# Designing an antibody Fv against a TusA-related sulfurtransferase

The starting design is an antibody Fv that sits against the strands and a neighbouring helix of a bacterial TusA-related sulfurtransferase. All structures and outcomes here are computed, not measured.

Target: MSEVLEFDEQVDITDKVCPLTFVTAKVAIEELDDGQVLAIRMNDGEPVQNVPRSFKEDGHKILKLNDNEDGTYTLFVRKVEE

Starting design: VH: QVQLKESGPGLVQPSQTLSLTCTVSGFSLTSHSVNWVRQATGRGLEWMGGVTKGGSTLYNSALKSRLTITRDTSKSQVFLKMHSLQSEDTATYYCARPLKQGKRITQILDAWGQGTTVTVSS VL: DIQMTQSPASLSASLGETVTIECRASEDIDDDLAWYQQKPGKSPQLLIYNANELKTGVPSRFSGSGSGTQYSLKINSLQSEDVASYFCQHGDFYTATFGGGTKLELK

A model of the two together, with the target as the first chain:
């Protein structure tokens, strides 16, 4: 059973390489209002390990990570104003 | 019948490297991830890390500098290697399989091996 | 880092009693909480995930509740086979943190 999580904006970083992966996602979440949710599609590997940690270090709320079953993953992050 | 079984040495000396094997059956390593958890006698459980179905690894940050997890999908085996052992690494080591919850990825552990006890004695 | 504080550390109860074990997270964990049972000399076994969902095959006398930072495991009508240690765990996709455990014994 798959859970559908609502989001306010989305960004696809599967065509980016480090450091543009996190930078692109960070720019996107900074344009959101407090409490809004960004969905981030990314490749397996380093992005899956590092992007969530970086957003948590920036003080945002990590909601979930979904396996899209095609070698990509979708991370859901809630914007938290400092 | 999902099964995981840990194997390796029971006794090792300080500063040496621990090598453990988790042999799985009843599921494919390409469809499920496998984690390692340890438990010191009379203490809580500590998640060590794991390997995803795609082959990526995740590590407990406290152990990352000395811990390597690998796998051989054709042999249905997951390996743990940890160097610079100390007496506080004495524990029972488990491999375990995360629960599938649709597409959501979690480290909630559904199936566990029986564990293998490792003593680090000086 | 999220810390999980579990209480009590040990508990004695009689057959047929209802017992409650508590688990407190250092921050809101959004129901990403599991409960495990570990009988003496055995591996842990998953009882409850997502704070309140029973794993298939777990007796209905077990229930989980809570939200935010405070969670509870409840065992109604204690049975002798429930003698075990119990652990809570916060687990998301990139890490897992266990509580210190509660040892449950019969009076």
């Amino acid at each position: 059973m798959s859970e559908v999580l609502e989001f306010d904006e989305q960004v696809d970083i599967t065509d980016k390489v480090c450091p543009l992966t996190f930078v692109t996602a960070k720019v996107a979440i900074e344009e959101l209002d407090d409490g809004q949710v960004l969905a981030i599609r990314m490749n397996d590997g380093e992005p899956v390990q590092n992007v969530p940690r970086s957003f948590k270090e920036d003080g945002h709320k990590i909601l979930k990570l979904n396996d899209n079953e095609d070698g990509t993953y979708t991370l859901f992050v809630r914007k938290v104003e400092e | 019948q999902v099964q995981l079984k840990e194997s390796g040495p029971g006794l090792v000396q300080p500063s040496q490297t621990l090598s453990l094997t988790c042999t799985v059956s009843g599921f494919s390593l390409t469809s499920h991830s496998v984690n390692w958890v340890r438990q010191a006698t009379g203490r809580g459980l500590e998640w060590m890390g794991g390997v995803t179905k795609g082959g990526s690894t995740l590590y407990n940050s406290a152990l990352k500098s000395r811990l390597t997890i690998t796998r051989d999908t054709s042999k249905s085996q997951v390996f743990l290697k940890m160097h610079s052992l100390q007496s506080e690494d004495t524990a029972t080591y488990y491999c375990a399989r995360p629960l599938k919850q649709g597409k959501r990825i979690t480290q909630i552990l559904d199936a566990w091996g029986q564990g293998t006890t490792v003593t680090v004695s000086s | 880092d999220i810390q999980m504080t579990q209480s009590p550390a040990s508990l004695s109860a009689s057959l047929g009693e209802t017992v409650t074990i508590e688990c407190r997270a250092s921050e809101d964990i959004d129901d990403d909480l599991a409960w495990y049972q570990q009988k003496p000399g055995k591996s842990p076994q998953l009882l409850i995930y997502n704070a309140n969902e029973l794993k298939t095959g777990v007796p209905s006398r077990f229930s989980g509740s809570g939200s935010g930072t405070q969670y509870s495991l409840k065992i109604n009508s204690l049975q002798s086979e429930d003698v075990a240690s119990y652990f809570c765990q916060h687990g998301d996709f990139y890490t897992a943190t266990f509580g210190g455990g509660t040892k449950l014994e019969l009076k």

Numbering is sequential along each chain, not an antibody scheme. Binder residues are marked VH or VL; unmarked residues are the target's.

In CDR-H2, VH Lys53 forms a salt bridge with Asp67, and VH Leu58 rests on Gln49. In CDR-H3, VH Lys103 and VH Ile105 make backbone hydrogen bonds with Asp67 and Leu65. VL Phe93, in CDR-L3, covers Pro52, Ile62, Leu65 and Leu75, while CDR-L1 acids pair with Lys56 and Lys61.

## Trial 1

Q: VH Gly54 grazes Asp44, and VH Ser56 hydrogen-bonds to it. What does VH G54P/S56R do?

A: Predicted affinity increases, making this the best design so far. VH Arg56 forms a salt bridge with Asp44, while VH Pro54 makes only glancing contacts. The charge pairing probably helps.

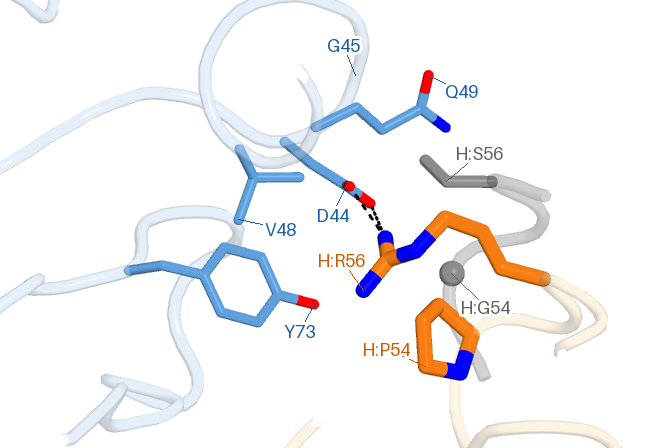
VH G54P/S56R near Asp44, Gln49 and Tyr73, with old side chains gray, new ones orange and target residues blue. Each close-up shows one of several predicted models, with close polar atoms joined by dashes; the discussion ignores those that don't recur across predictions.

## Trial 2

Q: VH Arg56 pairs with Asp44, VL Tyr94 hydrogen-bonds to the Val48 backbone, and VL Thr95 has no steady contact. What about VH R56S with VL Y94T/T95S?

A: This is predicted to impair binding. The salt bridge reverts to a hydrogen bond, a plausible cost, and VL Thr94 touches Gln49 instead of Val48.

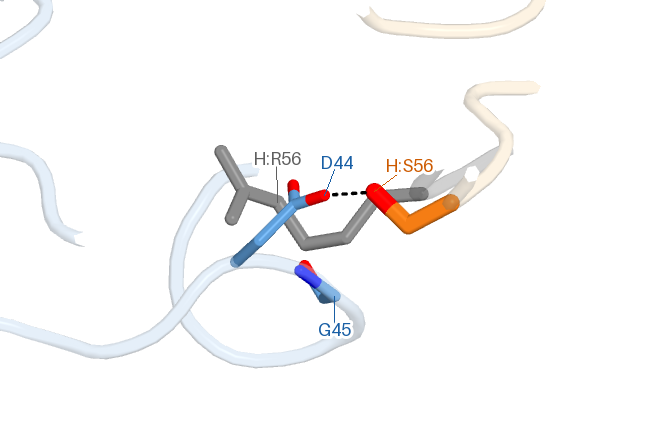
VH R56S near Asp44 and Gly45, with the old binder laid onto the new pose.

## Trial 3

Q: VH Arg104 lies against Lys64, and VL Phe93 covers the hydrophobic patch. How does VH R104E with VL F93Y fare?

A: Predicted affinity holds steady, so neither change is kept. VH Glu104 gains a salt bridge with Lys64, but VL Tyr93 retains only Pro52 and Leu65. The effects may cancel.

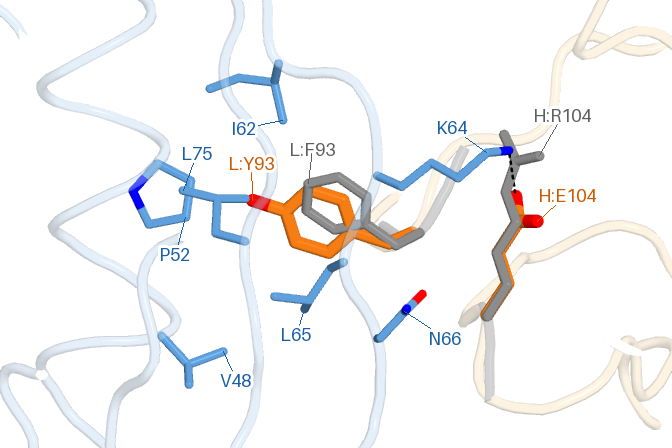
VH R104E and VL F93Y near Pro52, Lys64 and Leu65.

## Trial 4

Q: VH Lys53 pairs with Asp67, and VH Lys103 touches Asn66 and Asp67. What follows from VH K53N/K103F?

A: Predicted affinity decreases. VH Phe103 keeps the backbone bond and reaches Glu69, but VH Asn53 hardly meets Asp67. Removing two positive charges beside acidic residues probably hurts.

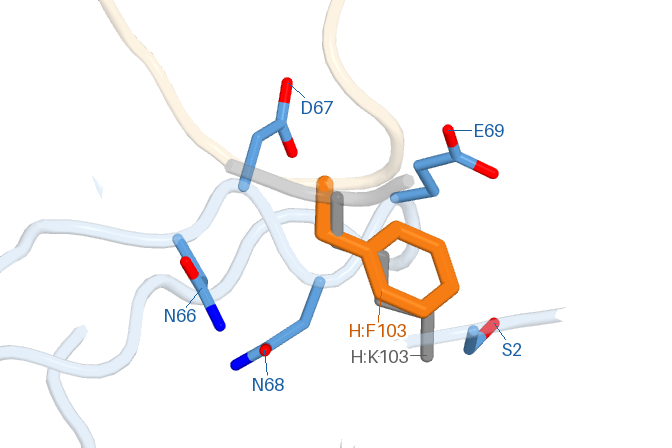
VH K103F near Asn66, Asp67 and Glu69.

## Trial 5

Q: VH Arg56 pairs with Asp44, while VL Ile29 has no steady contact. What does VH R56Q with VL I29L do?

A: The variant comes out behind in the prediction. Neutral VH Gln56 rests on Gln49, and VL Leu29 adds no contact, pointing again to the lost salt bridge.

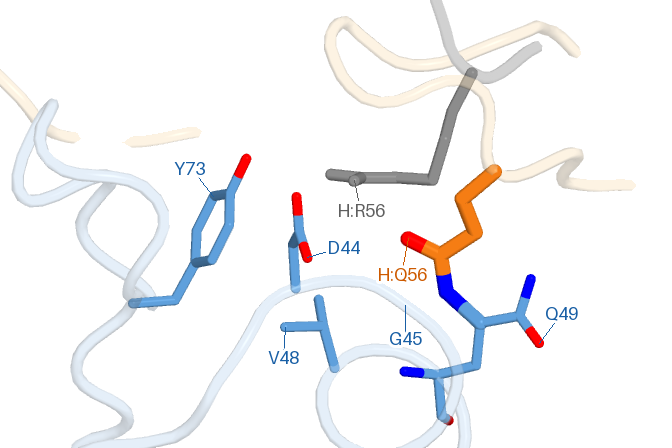
VH R56Q near Asp44 and Gln49.

## Trial 6

Q: VH Pro54 brushes Asp44 and Tyr73, and VL Tyr94 bonds to Val48. What about VH P54A with VL Y94S?

A: The prediction is about level, and the best design so far stays. VH Ala54 brushes the same residues, while VL Ser94 loses contact. The tyrosine's hydrogen bond seems dispensable.

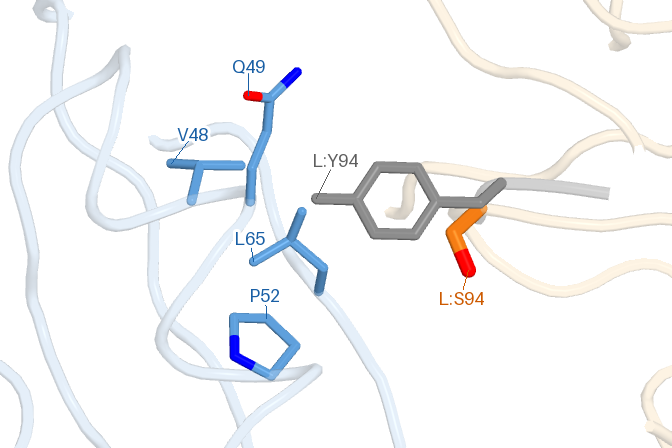
VL Y94S near Val48, Gln49 and Leu65.

## Trial 7

Q: VH Arg56 pairs with Asp44, and VH Arg104 touches Lys64. How does VH R56K/R104H fare?

A: Predicted affinity decreases sharply. The model finds no reliable placement for the binder, so contacts cannot explain the loss.

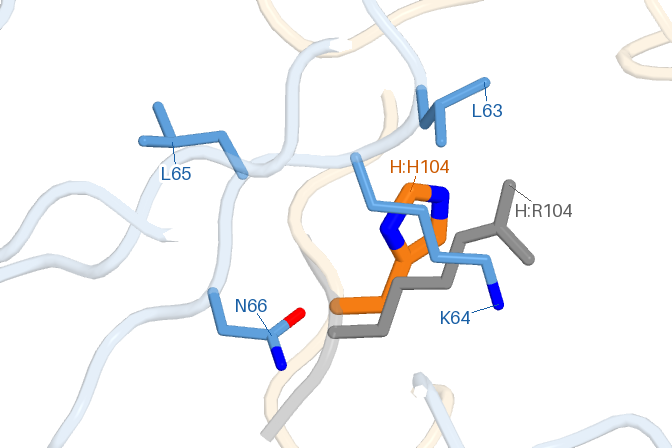
VH R104H with Leu63, Lys64, Leu65 and Asn66.

## Trial 8

Q: VH Arg104 touches Lys64, and VL Phe93 spans the patch from Pro52 to Leu75. What does VH R104S with VL F93M do?

A: It is predicted to diminish binding. VH Ser104 only skims the strand, and VL Met93 loses Pro52 and Leu75. Thinner packing at either site could be responsible.

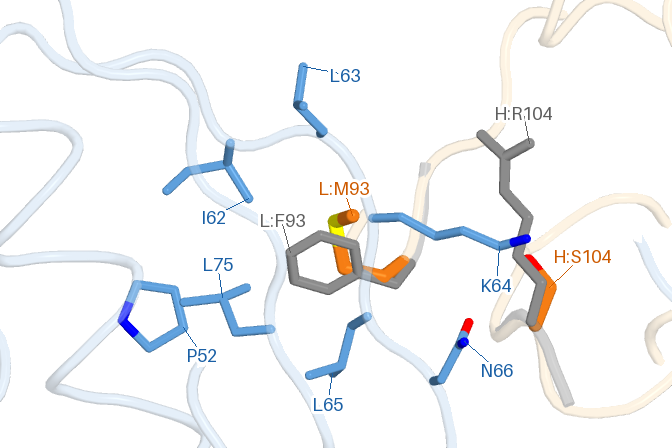
VH R104S and VL F93M near Pro52, Lys64 and Leu75.

## Trial 9

Q: VH Arg104 touches Lys64, VL Asp28 pairs with Lys61, and VL Ile29 has no steady contact. What about VH R104S with VL D28I/I29Y?

A: This design is less likely to bind, by the model. VL Tyr29 reaches Lys56, apparently too little to offset VL Ile28 losing Lys61 and VH Ser104 scarcely meeting the strand.

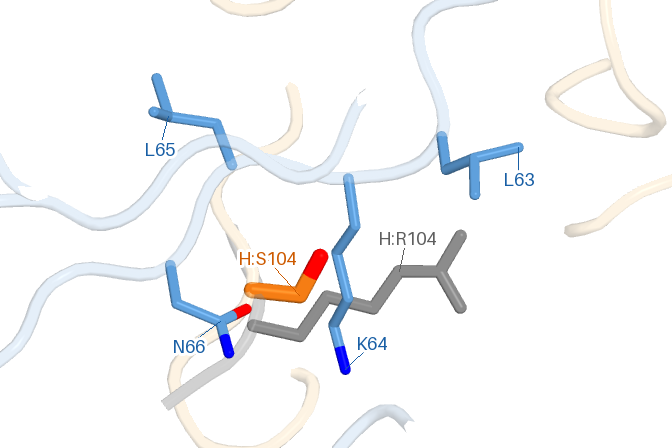
VH R104S near Lys64, Leu65 and Asn66.

## Trial 10

Q: VH Pro54 grazes Asp44 and Tyr73, VL Asp30 currently lacks a steady contact, and VL Phe93 covers the patch. What follows from VH P54L with VL D30I/F93L?

A: Predicted affinity decreases. VH Leu54 meets Asp44, and VL Ile30 meets Lys61 and Leu63, but VL Leu93 holds only Ile62 and Leu65. Losing the broad ring may outweigh those gains.

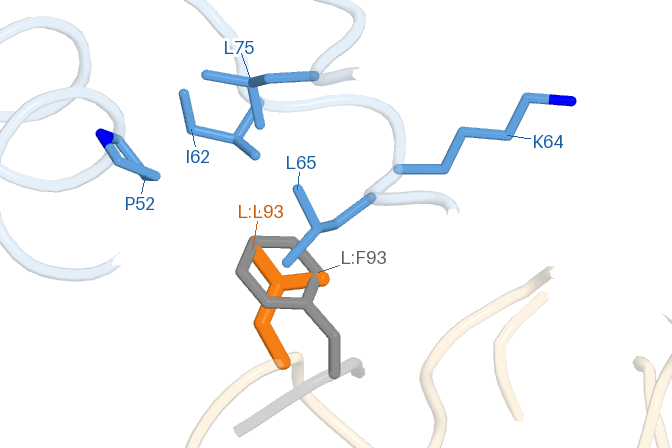
VL F93L near Pro52, Ile62, Leu65 and Leu75.

## Trial 11

Q: VL Asp28 forms a salt bridge and a backbone bond with Lys61, and VL Tyr94 bonds to Val48. What does VL D28S/Y94N do?

A: Predicted binding is essentially unchanged, and the pair is not kept. VL Asn94 loses contact. VL Ser28 retains the backbone bond, while VL Glu27 takes over the salt bridge, perhaps compensating.

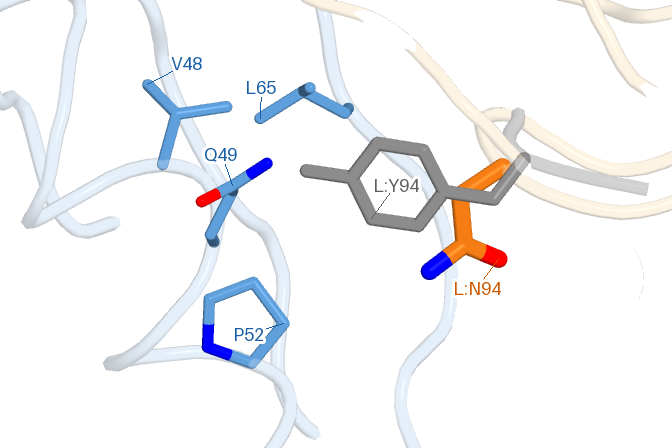
VL Y94N near Val48, Gln49 and Leu65.

## Trial 12

Q: VH Lys53 pairs with Asp67, and VH Arg104 touches Lys64. How does VH K53P/R104G fare?

A: It comes out far behind in the prediction. The salt bridge disappears, the binder shifts, and the backbone bond of VH Lys103 moves from Asp67 to Leu65. Proline and glycine may also disturb their loops.

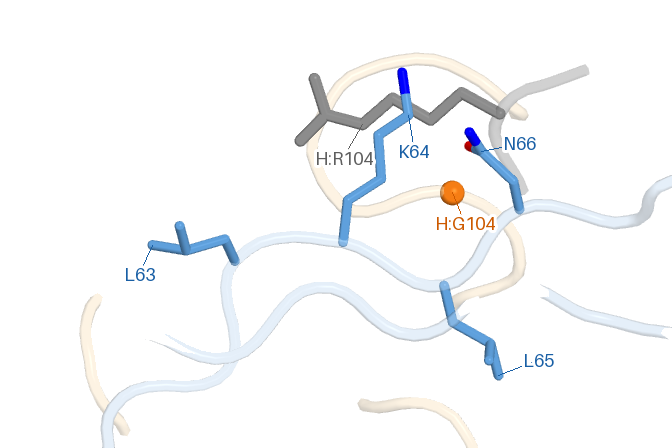
VH R104G near Lys64, Leu65 and Asn66.

## Trial 13

Q: VH Pro54 brushes Asp44 and Tyr73, and VH Arg104 touches Lys64. What about VH P54I/R104Q?

A: This is predicted to impair binding severely. VH Ile54 rests on Asp44 and VH Gln104 still meets Lys64, so the contacts leave the drop unexplained.

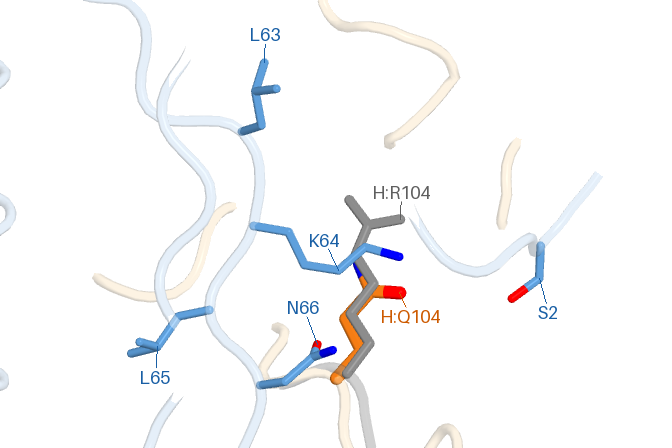
VH R104Q near Lys64, Leu65 and Asn66.

## Trial 14

Q: VH Arg56 pairs with Asp44, VL Ile29 has no steady contact, and VL Phe93 covers the patch. What does VH R56K with VL I29V/F93W do?

A: The design is much less likely to bind, by the model, and has no dependable pose. Both trials containing VH R56K end this way, suggesting that lysine cannot replace arginine, though neither isolates it.

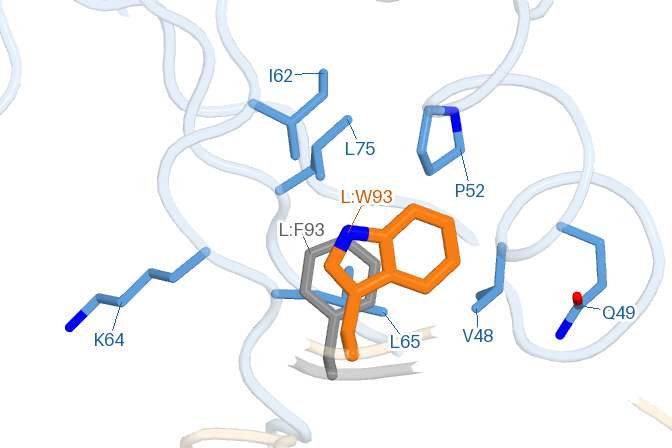
VL F93W with Pro52, Ile62, Leu65 and Leu75.

## Trial 15

Q: VH Pro54 grazes Asp44 and Tyr73, VH Arg104 touches Lys64, and VL Tyr94 bonds to Val48. What follows from VH P54L/R104E with VL Y94F?

A: The trio is predicted to boost binding and becomes the best design so far. VH Leu54 packs against Asp44, Gly71 and Tyr73, and VL Phe94 against Val48, Leu65 and Tyr73. VH Glu104 touches Lys64 without a salt bridge, while VH Arg56 adds a hydrogen bond to Gln49. Fuller packing around Tyr73 may explain the gain, but no single change can take the credit.

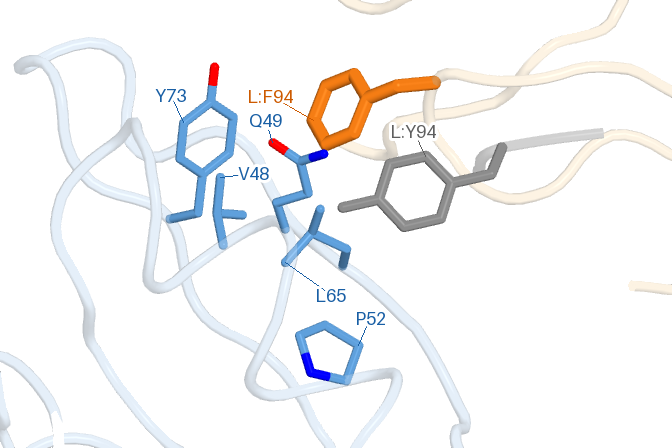
VL Y94F near Val48, Leu65 and Tyr73.

## Trial 16

Q: VH Leu54 packs against Asp44, Gly71 and Tyr73, and VL Phe93 covers the patch. What about VH L54P with VL F93Y?

A: Predicted affinity decreases steeply. VH Pro54 makes only light contact, VH Arg56 loses its packing and its Gln49 bond, and VL Tyr93 loses Lys64 and Leu75. Both regions appear to loosen.

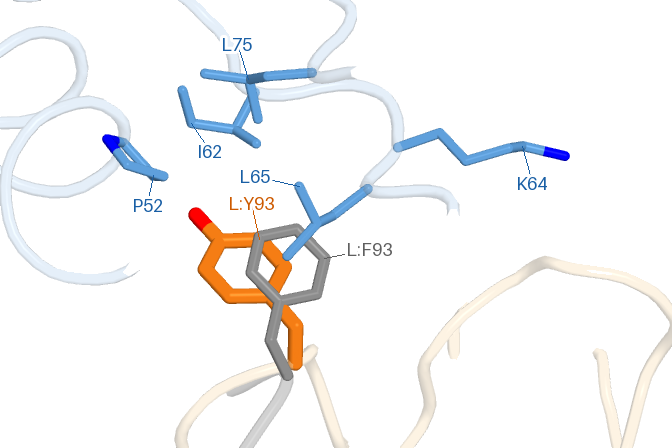
VL F93Y near Pro52, Ile62, Leu65 and Leu75.

## Trial 17

Q: VH Leu54 sits against Asp44, Gly71 and Tyr73, and VL Asp30 now pairs with Lys61. How does VH L54N with VL D30L fare?

A: The prediction barely moves, so the best design so far stays. VH Asn54 hydrogen-bonds to Asp44 and Tyr73, and VL Leu30 rests on Lys61 and Leu63. Each site seems to trade one workable interaction for another.

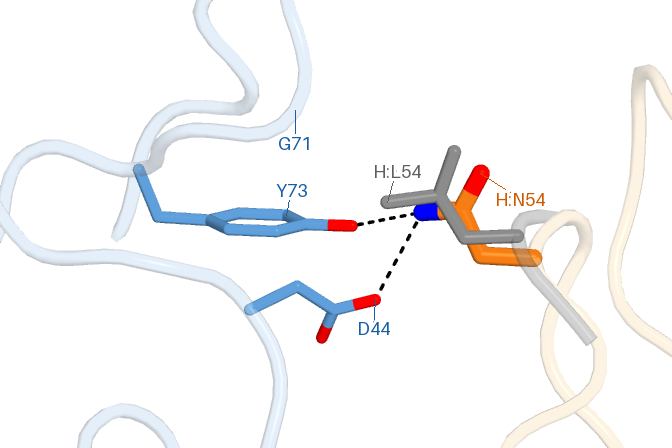
VH L54N near Asp44, Gly71 and Tyr73.

## Trial 18

Q: VH His32, in CDR-H1, has no steady contact, while VL Phe93 and VL Phe94 cover the hydrophobic surface around Leu65. What does VH H32N with VL F93Y/F94D do?

A: It is predicted to diminish binding. VL Asp94 pairs with Lys56, VL Tyr93 covers less, and the binder shifts, losing its CDR-H2 contacts with Gln49. The new salt bridge apparently cannot repay these losses.

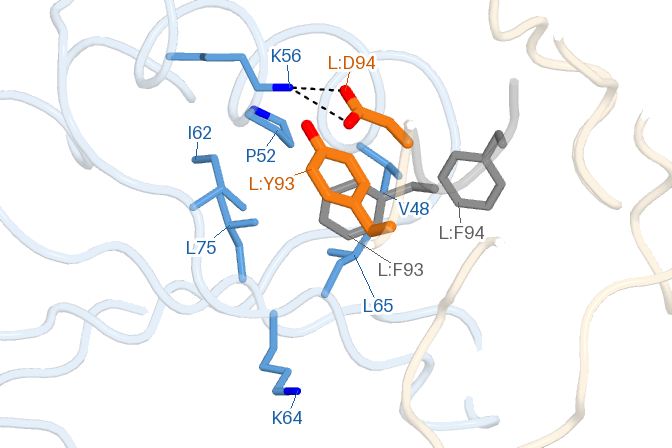
VL F93Y/F94D near Val48, Lys56 and Leu65.

## The final design

The overall best comes from trial 15, carrying VH G54L/S56R/R104E and VL Y94F. It comes out far ahead of the start in the prediction, with moderate confidence in the interface.

Final design: VH: QVQLKESGPGLVQPSQTLSLTCTVSGFSLTSHSVNWVRQATGRGLEWMGGVTKLGRTLYNSALKSRLTITRDTSKSQVFLKMHSLQSEDTATYYCARPLKQGKEITQILDAWGQGTTVTVSS VL: DIQMTQSPASLSASLGETVTIECRASEDIDDDLAWYQQKPGKSPQLLIYNANELKTGVPSRFSGSGSGTQYSLKINSLQSEDVASYFCQHGDFFTATFGGGTKLELK

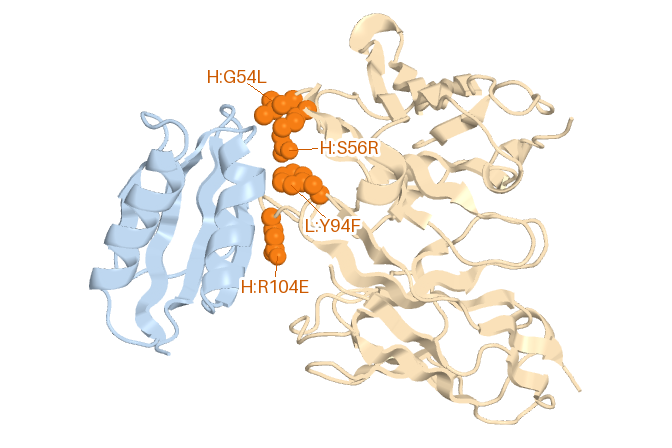
The final complex, with the target pale blue, the binder pale orange and side chains that differ from the start as orange spheres.

## What this target wants

The predictions favor positive charge facing Asp44 and Asp67, from VH Arg56 and VH Lys53, alongside CDR-H3 backbone bonds to Leu65 and Asp67. They favor phenylalanine at VL 93 and VL 94, covering the hydrophobic surface from Val48 and Pro52 to Leu65, Tyr73 and Leu75. VH 54 suits leucine or asparagine reaching both Asp44 and Tyr73, and VH 104 accepts glutamate or arginine beside Lys64. The CDR-L1 contacts with Lys61 look more adaptable.

The predictions argue against replacing VH Arg56, even with lysine, removing VH Lys53, shrinking VH 104 to serine or glycine, or exchanging VL Phe93. Because changes always came in combination, each preference remains an inference.